The target is an Xcc1710-like domain-containing protein from Chromatiales: MKISLDSDVNTVLIKACDDGQITVNGRVFTHSLMISPQGVRDNWEPTAVAELRVDDLAPALELNPQILLLGTGKTHCFPPAELMGAVLKQNVGLEVMTTDAACRTYNVLVSEGRSVVAALIIE

The starting binder is a nanobody, numbered sequentially along its chain: DVQLVESGGGLVQPGGSLRLSCAASGRTISDYAMGWFRQAPGKAREFVVAISWDGITKDAVSLEGRFTISRDNAKNTVYLQINSLRPEDTAVYYCASSRFFNPYGPPLDGAGDYWGQGTLVTVSS

The two are predicted to dock like this:
Amino acid sequence: MKISLDSDVNTVLIKACDDGQITVNGRVFTHSLMISPQGVRDNWEPTAVAELRVDDLAPALELNPQILLLGTGKTHCFPPAELMGAVLKQNVGLEVMTTDAACRTYNVLVSEGRSVVAALIIE
Amino acid sequence: DVQLVESGGGLVQPGGSLRLSCAASGRTISDYAMGWFRQAPGKAREFVVAISWDGITKDAVSLEGRFTISRDNAKNTVYLQINSLRPEDTAVYYCASSRFFNPYGPPLDGAGDYWGQGTLVTVSS
Repeated sequence: MKISLDSDVNTVLIKACDDGQITVNGRVFTHSLMISPQGVRDNWEPTAVAELRVDDLAPALELNPQILLLGTGKTHCFPPAELMGAVLKQNVGLEVMTTDAACRTYNVLVSEGRSVVAALIIE
Repeated sequence: DVQLVESGGGLVQPGGSLRLSCAASGRTISDYAMGWFRQAPGKAREFVVAISWDGITKDAVSLEGRFTISRDNAKNTVYLQINSLRPEDTAVYYCASSRFFNPYGPPLDGAGDYWGQGTLVTVSS
């Protein structure tokens, strides 16, 4: 099915985030994904923060955002120290929080015109 | 890391059809959204059509569905079928790729995208 657009608004927003589901505008995702104003990446494989590697964040880092939001799932969990250090070396602000909090924070930052990418783990 | 090379351009008559190819190397395109843009002389580059890694397509409304994208992951190649060619379709056509797909606005129009060198399509008037 083709989707034809009537406007040049490029905003990708999170409409809902609950119980292993994230709704982005009109689509529901049940797997981990990355979200940015430029689009979504729903073929993102990580399901736990502890297994996360820097290469897993490459698509987000290639966008060179000011802020990278890492949603860690239902509970807050710090990623490996090596990953945090690698992200900071690229002058990207890393904010780690639960996935639910990251969804809300993403929308606020986008509404403020901030350069943000969200990497959202769904367990 | 992704390198894109377009081919298949040339001189065609109005009402005709043309198929462009975009061969990718460096990385497999199965993990990428792919798209086509064009730029007429002296004009801004404009979006034509794109396809996600899972086959969802999106085209520019102003082009009235005359442009169809397809992908062949086994050949690491993306195609653009152009039908009912008009003189205003004369442009350099570019292939582009991205790790993100925007279903709500022009895709492949941001940081981190990879672009080919382009192939010229000329439609005789």

The site centres on the target's strand residues M34 to S36 and G39 to R41, flanked by helical P59, E62 and L63 and by the region around N10 and N25. The binder's CDR3 supplies most contacts, while D31 in CDR1 and W53 in CDR2 meet the target between V40 and N43. All structures and outcomes here are computed, so experiments might show something different.

## Y104F and G110D

The predicted binding outcome for Y104F with G110D, compared with the starting binder, is a gain. In CDR3, Y104 rests against target N25 alone, whereas F104 also reaches V12, V24 and R27. Losing the hydroxyl may let the ring settle against the valines. D110 gives up glycine's slight contact with target Q38, so F104 is the likelier contributor, though neither is tested alone. Both swaps enter the running best.

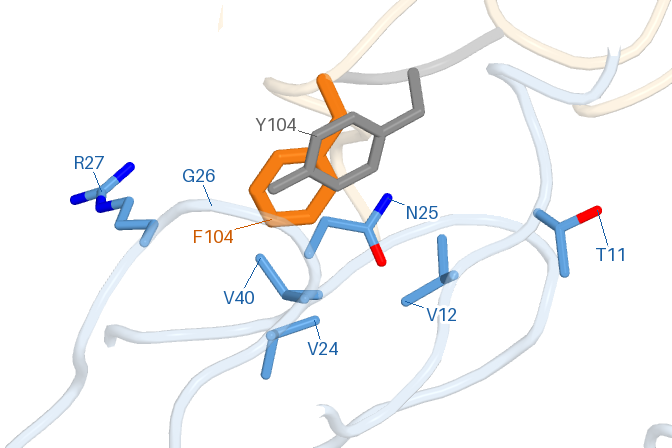
Y104F is shown near target V12, V24, N25 and R27, with the old side chain gray, the new one orange and target residues blue. Only one of the repeated predictions is pictured each time, with dashes for its possible hydrogen bonds; some don't hold up in repeat predictions, and the text doesn't count them.

## R99Y and F104E

The modelled effect of R99Y with F104E, judged against the running best, is a reduction in binding. Y99 keeps the hydrogen bond to target R41 but cannot form arginine's salt bridge with E62. E104 only grazes target N25, and the binder shifts position. A carboxylate probably suits the valine patch poorly. Neither swap is kept.

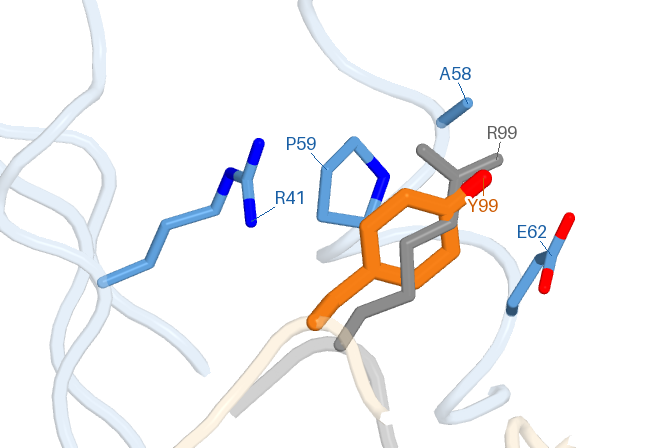
R99Y is shown beside target R41, P59 and E62.

## W53H and P103Q

When you put W53H and P103Q into the binder, predicted affinity falls sharply. In the running best, W53 lies against target R41 and N43, and CDR3's P103 against V40. The new design cannot be placed reliably, so its contacts are unknown. A smaller ring or a looser loop could be responsible, and both swaps are dropped.

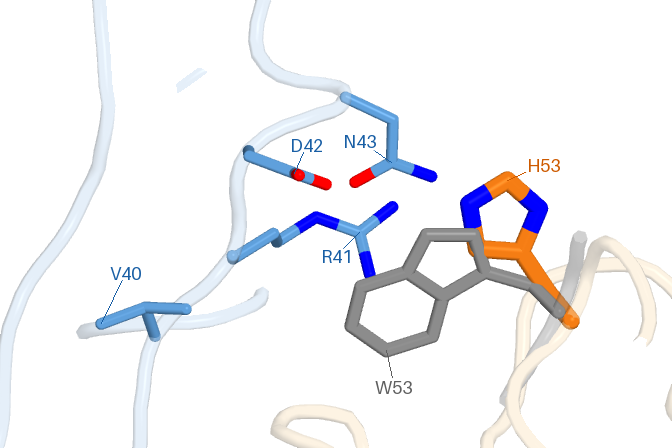
W53H is overlaid on the earlier pose beside target V40, R41, D42 and N43.

## L108I and A111H

For the CDR3 swaps L108I and A111H, the computed outcome against the running best is a loss. H111 turns a faint contact with target Q38 into real packing, while I108 loses leucine's light touch on P37. Elsewhere, binder N102 gains target G39 and binder F104 loses target V12. These mixed changes do not clearly explain the result, and the running best stands.

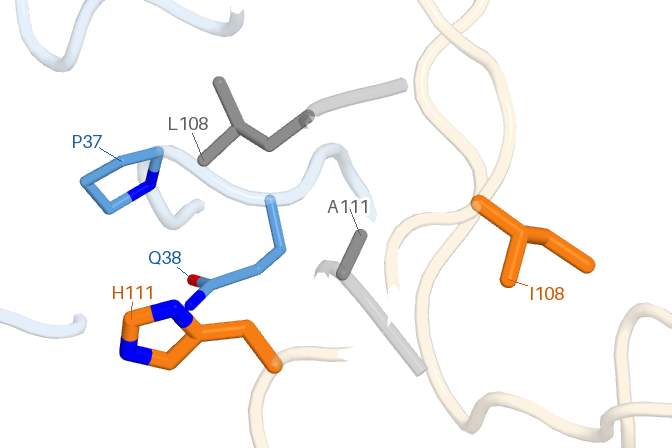
A111H and L108I are shown with target P37 and Q38.

## D113G

The predicted effect of D113G on binding is about neutral. D113, late in CDR3, only brushes target Q38 and L63, and glycine makes no lasting contact. Binder R99 gains packing with target E62, binder R27 loses its salt bridge there, and F104 leaves target V12. The aspartate appears to contribute little, but it stays in the running best.

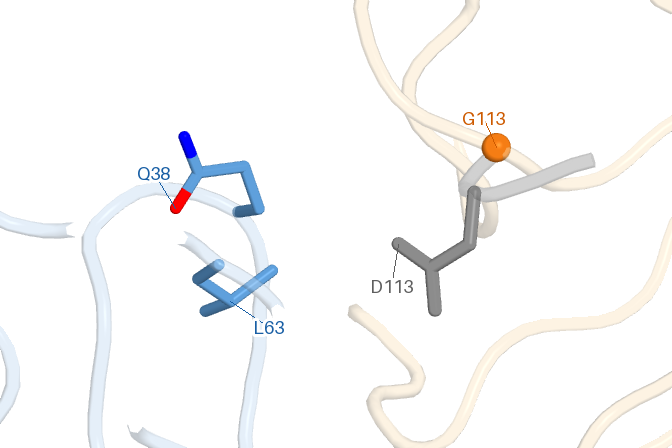
D113G is shown near target Q38 and L63.

## F100R and F104L

With F100R and F104L in the binder, expected affinity drops far below that of the running best. CDR3's F100 sits among target M34, S36, G39, V40, R41, P59 and L63. Arginine would bring a charge into this largely nonpolar pocket, next to another arginine, while L104 would remove the ring from the valine patch. No dependable pose emerges to separate these explanations, and both swaps are discarded.

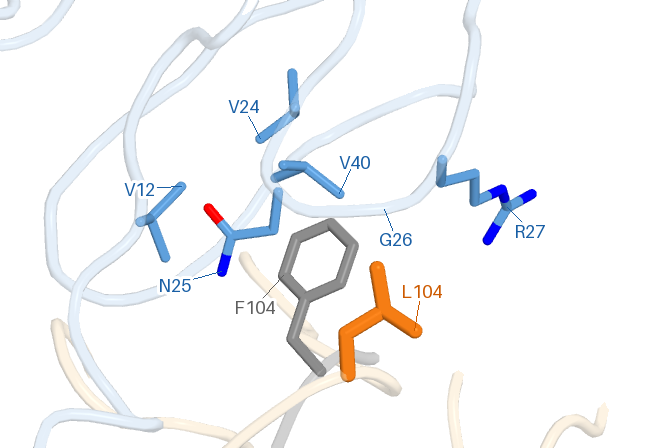
F104L is overlaid on the earlier pose near target V12, V24, N25 and R27.

## F100I and F101H

The modelled outcome for F100I with F101H is a large loss, with no trustworthy placement on the target. Isoleucine is nonpolar, but its branched shape may not fill the space around target M34 and L63 as a flat ring does. Binder F101 pairs backbone to backbone with target V40, a hydrogen bond histidine could in principle keep, so its share of the loss is unclear. Neither swap carries forward.

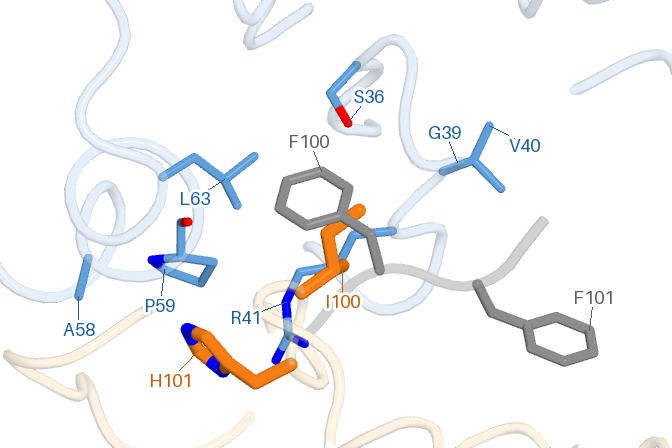
F100I and F101H are overlaid on the earlier pose beside target S36, V40, R41 and L63.

## F100L and P106N

Judged against the running best, F100L with P106N greatly reduces predicted binding and leaves the pose uncertain. Binder P106 only skims target N10, so the loss of F100's extensive packing is the more obvious suspect. However, proline may also hold CDR3 in shape, and the pair cannot be disentangled. The running best is unchanged.

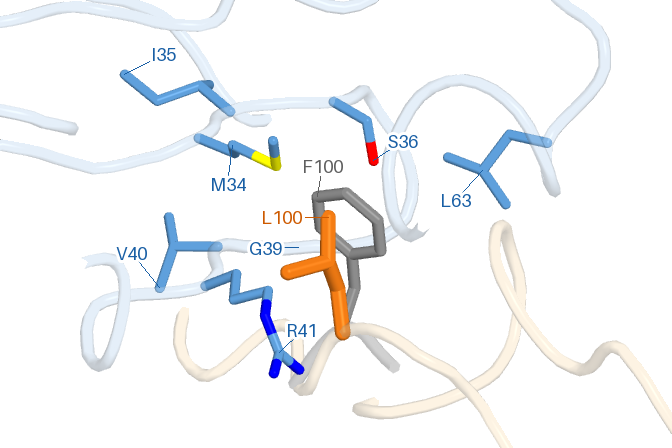
F100L is overlaid on the earlier pose among target M34, S36, V40, R41 and L63.

## F100Y and F104Y

When you introduce F100Y and F104Y, computed affinity falls steeply, and no reliable complex results. Each ring gains a hydroxyl. The starting binder accommodates Y104 against target N25, which points toward Y100 as the larger problem. Its pocket may lack room or a hydrogen-bond partner for the added group. Both phenylalanines stay.

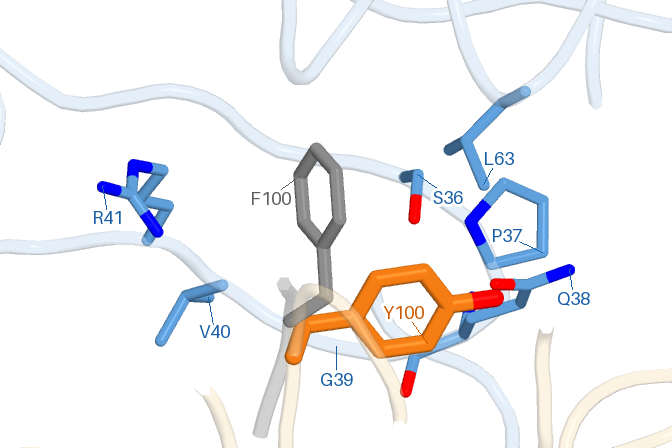
F100Y is overlaid on the earlier pose near target S36, G39, R41 and L63.

## R99P

The predicted outcome for R99P, with the running best as the comparison, is a gain. R99 forms a salt bridge with target E62 but also sits close to the positive R41. Proline keeps the backbone hydrogen bond to R41 and lies against R41, P59 and E62. Nearby, binder F100 trades target P59 for I35, W53 gains target V40, and D31 exchanges its salt bridge with target R41 for a backbone hydrogen bond to N43. Less repulsion and a stiffer loop plausibly outweigh the lost salt bridges. P99 joins the running best.

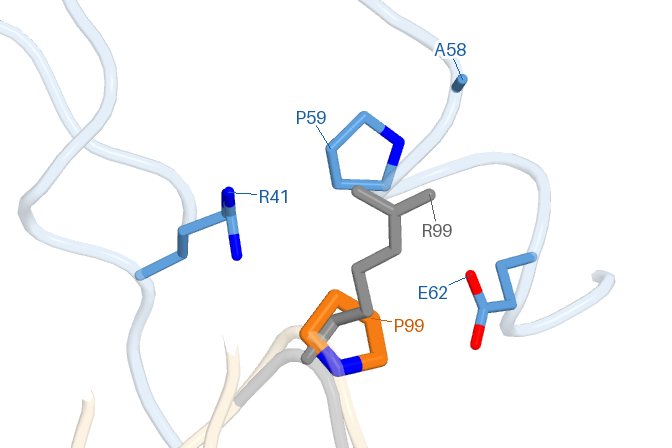
R99P is shown with target R41, P59 and E62.

## W53R and F104L

The modelled effect of W53R with F104L is a large reduction in binding, with no settled pose. W53 covers target V40, R41 and N43 and hydrogen-bonds to D42. Arginine might pair with D42, but would also approach R41. Leucine offers less surface than F104 to target V24, N25 and R27. Either change could matter, and neither is retained.

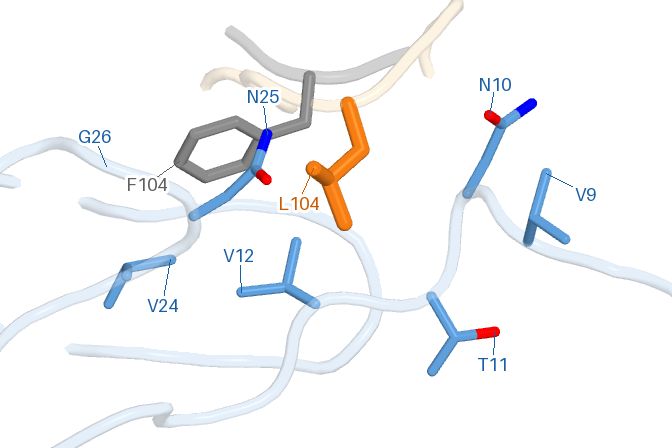
F104L is shown near target V12, V24 and N25.

## F100Y and F101V

Put F100Y and F101V into the running best, and predicted affinity plunges. F100's pocket now includes target I35, A60 and V117, nonpolar neighbours that probably disfavor a hydroxyl. V101 might also disturb the backbone pairing with target V40, although no reliable structure shows this. Both swaps are set aside.

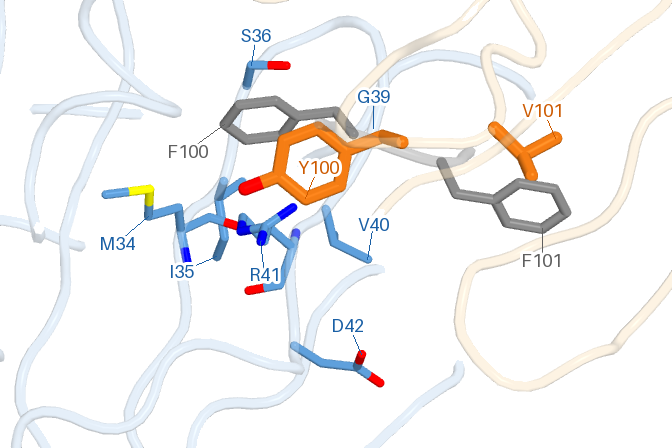
F100Y and F101V are overlaid on the earlier pose beside target M34, I35, V40 and R41.

## F104V and G105R

The computed outcome for F104V with G105R is a large loss, and the binder's position becomes uncertain. Valine is probably too short to span target V24, N25 and R27 as F104 does. Its CDR3 neighbour G105 hardly meets target N10, and arginine there adds a charge that may be unwelcome. The running best stands.

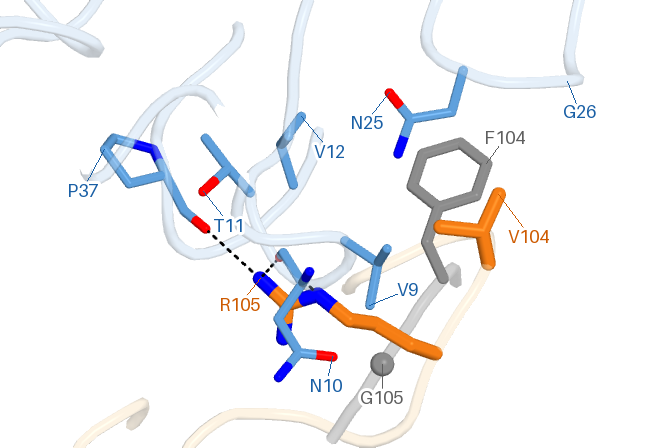
F104V and G105R are shown with target N10, T11, V12 and N25.

## P99F and D113H

The expected effect of P99F with D113H, against the running best, is weaker binding. F99 contacts the same target residues as proline, and H113 adds packing and a hydrogen bond to the backbone of target E62. However, binder D31 loses its backbone bond to target N43, W53 loses target V40, and F100 trades target I35 back for P59. These reverse changes that came with P99, suggesting that proline helps seat the wider interface. Neither swap is kept.

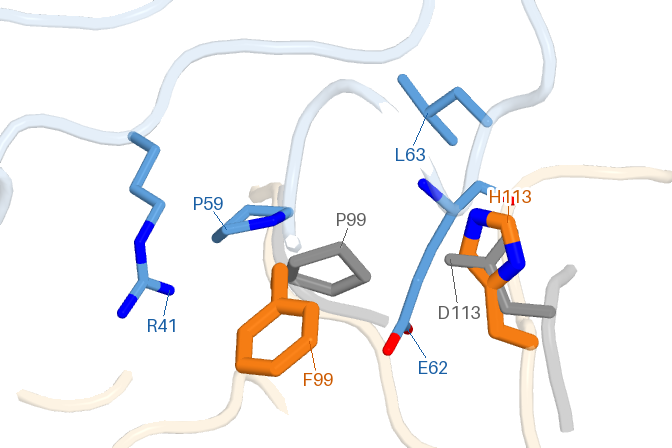
P99F and D113H are shown beside target R41, P59, E62 and L63.

## G105L and D113K

When you put G105L and D113K into the binder, predicted affinity rises. L105 rests against target N10 and T11, where glycine scarcely reaches. K113 meets target E62, whereas aspartate has no stable partner. The opposite charges may help, though no salt bridge appears. Binder W53 and P103 both lose contact with target V40. Either swap could account for the gain, and both are carried forward.

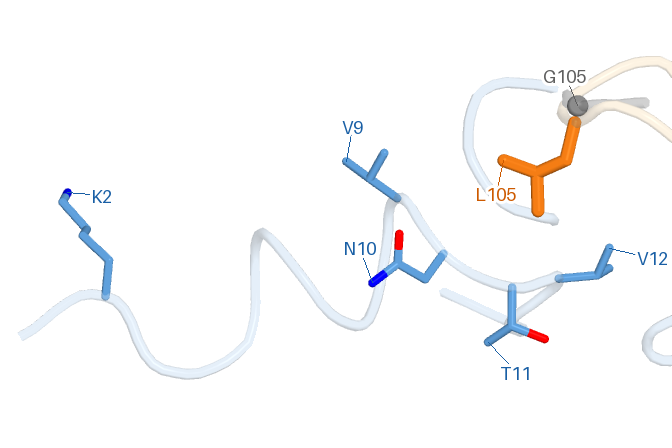
G105L is shown near target V9, N10, T11 and V12.

## P99R and Y114R

The modelled outcome for P99R with Y114R, compared with the running best, is a large loss. R99 regains its salt bridge with target E62, along with its closeness to the like-charged R41. At the end of CDR3, R114 loses tyrosine's packing against target E62. Binder R27 also loses its salt bridge there, and F100 leaves target I35. The earlier single swap implicates R99, while R114 may add to the damage. Both are rejected.

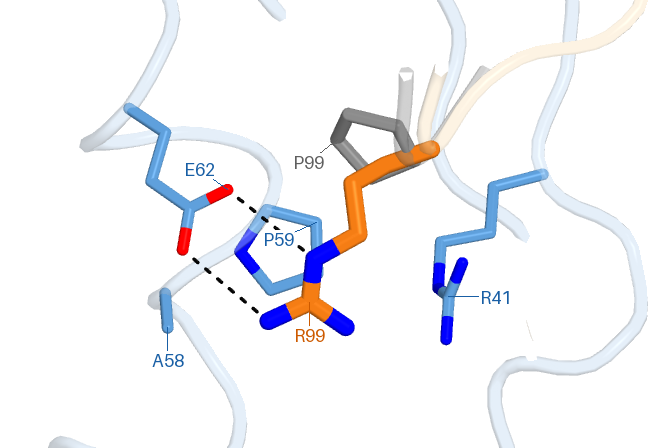
P99R is shown beside target R41, P59 and E62.

## The overall best design

The best design carries R99P, Y104F, G105L, G110D and D113K. It has a confidently modelled interface and is predicted to bind far better than the start: DVQLVESGGGLVQPGGSLRLSCAASGRTISDYAMGWFRQAPGKAREFVVAISWDGITKDAVSLEGRFTISRDNAKNTVYLQINSLRPEDTAVYYCASSPFFNPFLPPLDDAGKYWGQGTLVTVSS

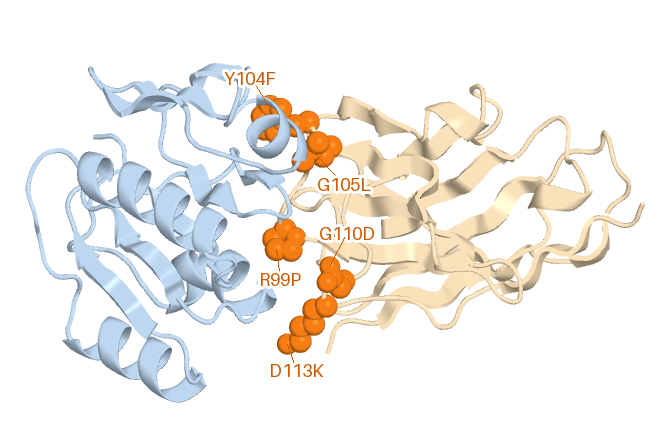
The final complex shows the target in pale blue and the binder in pale orange, with side chains that differ from the start as orange spheres.

## What the target wants

The predictions favor a CDR3 anchored by phenylalanine at 100, in the pocket around target M34, I35, L63 and V117, with the backbone of binder F101 paired to target V40. They prefer proline to arginine at binder position 99, the only gain traced to a single swap. A second phenylalanine at 104 suits the patch at target V12 and V24. Leucine at 105, against target N10 and T11, and lysine at 113, beside target E62, are favored as a pair. The best design also keeps binder D31 and W53 along target R41 to N43, and binder R27 and Y114 at target E62.

The predictions disfavor replacing F100 or F104 with aliphatic, charged or hydroxyl-bearing side chains, and replacing W53 with histidine or arginine, though all that evidence comes from paired swaps. They also argue against positive charge close to target R41. An added salt bridge or hydrogen bond at target E62 does not ensure better predicted binding, so judge it alongside what happens to the packing around it.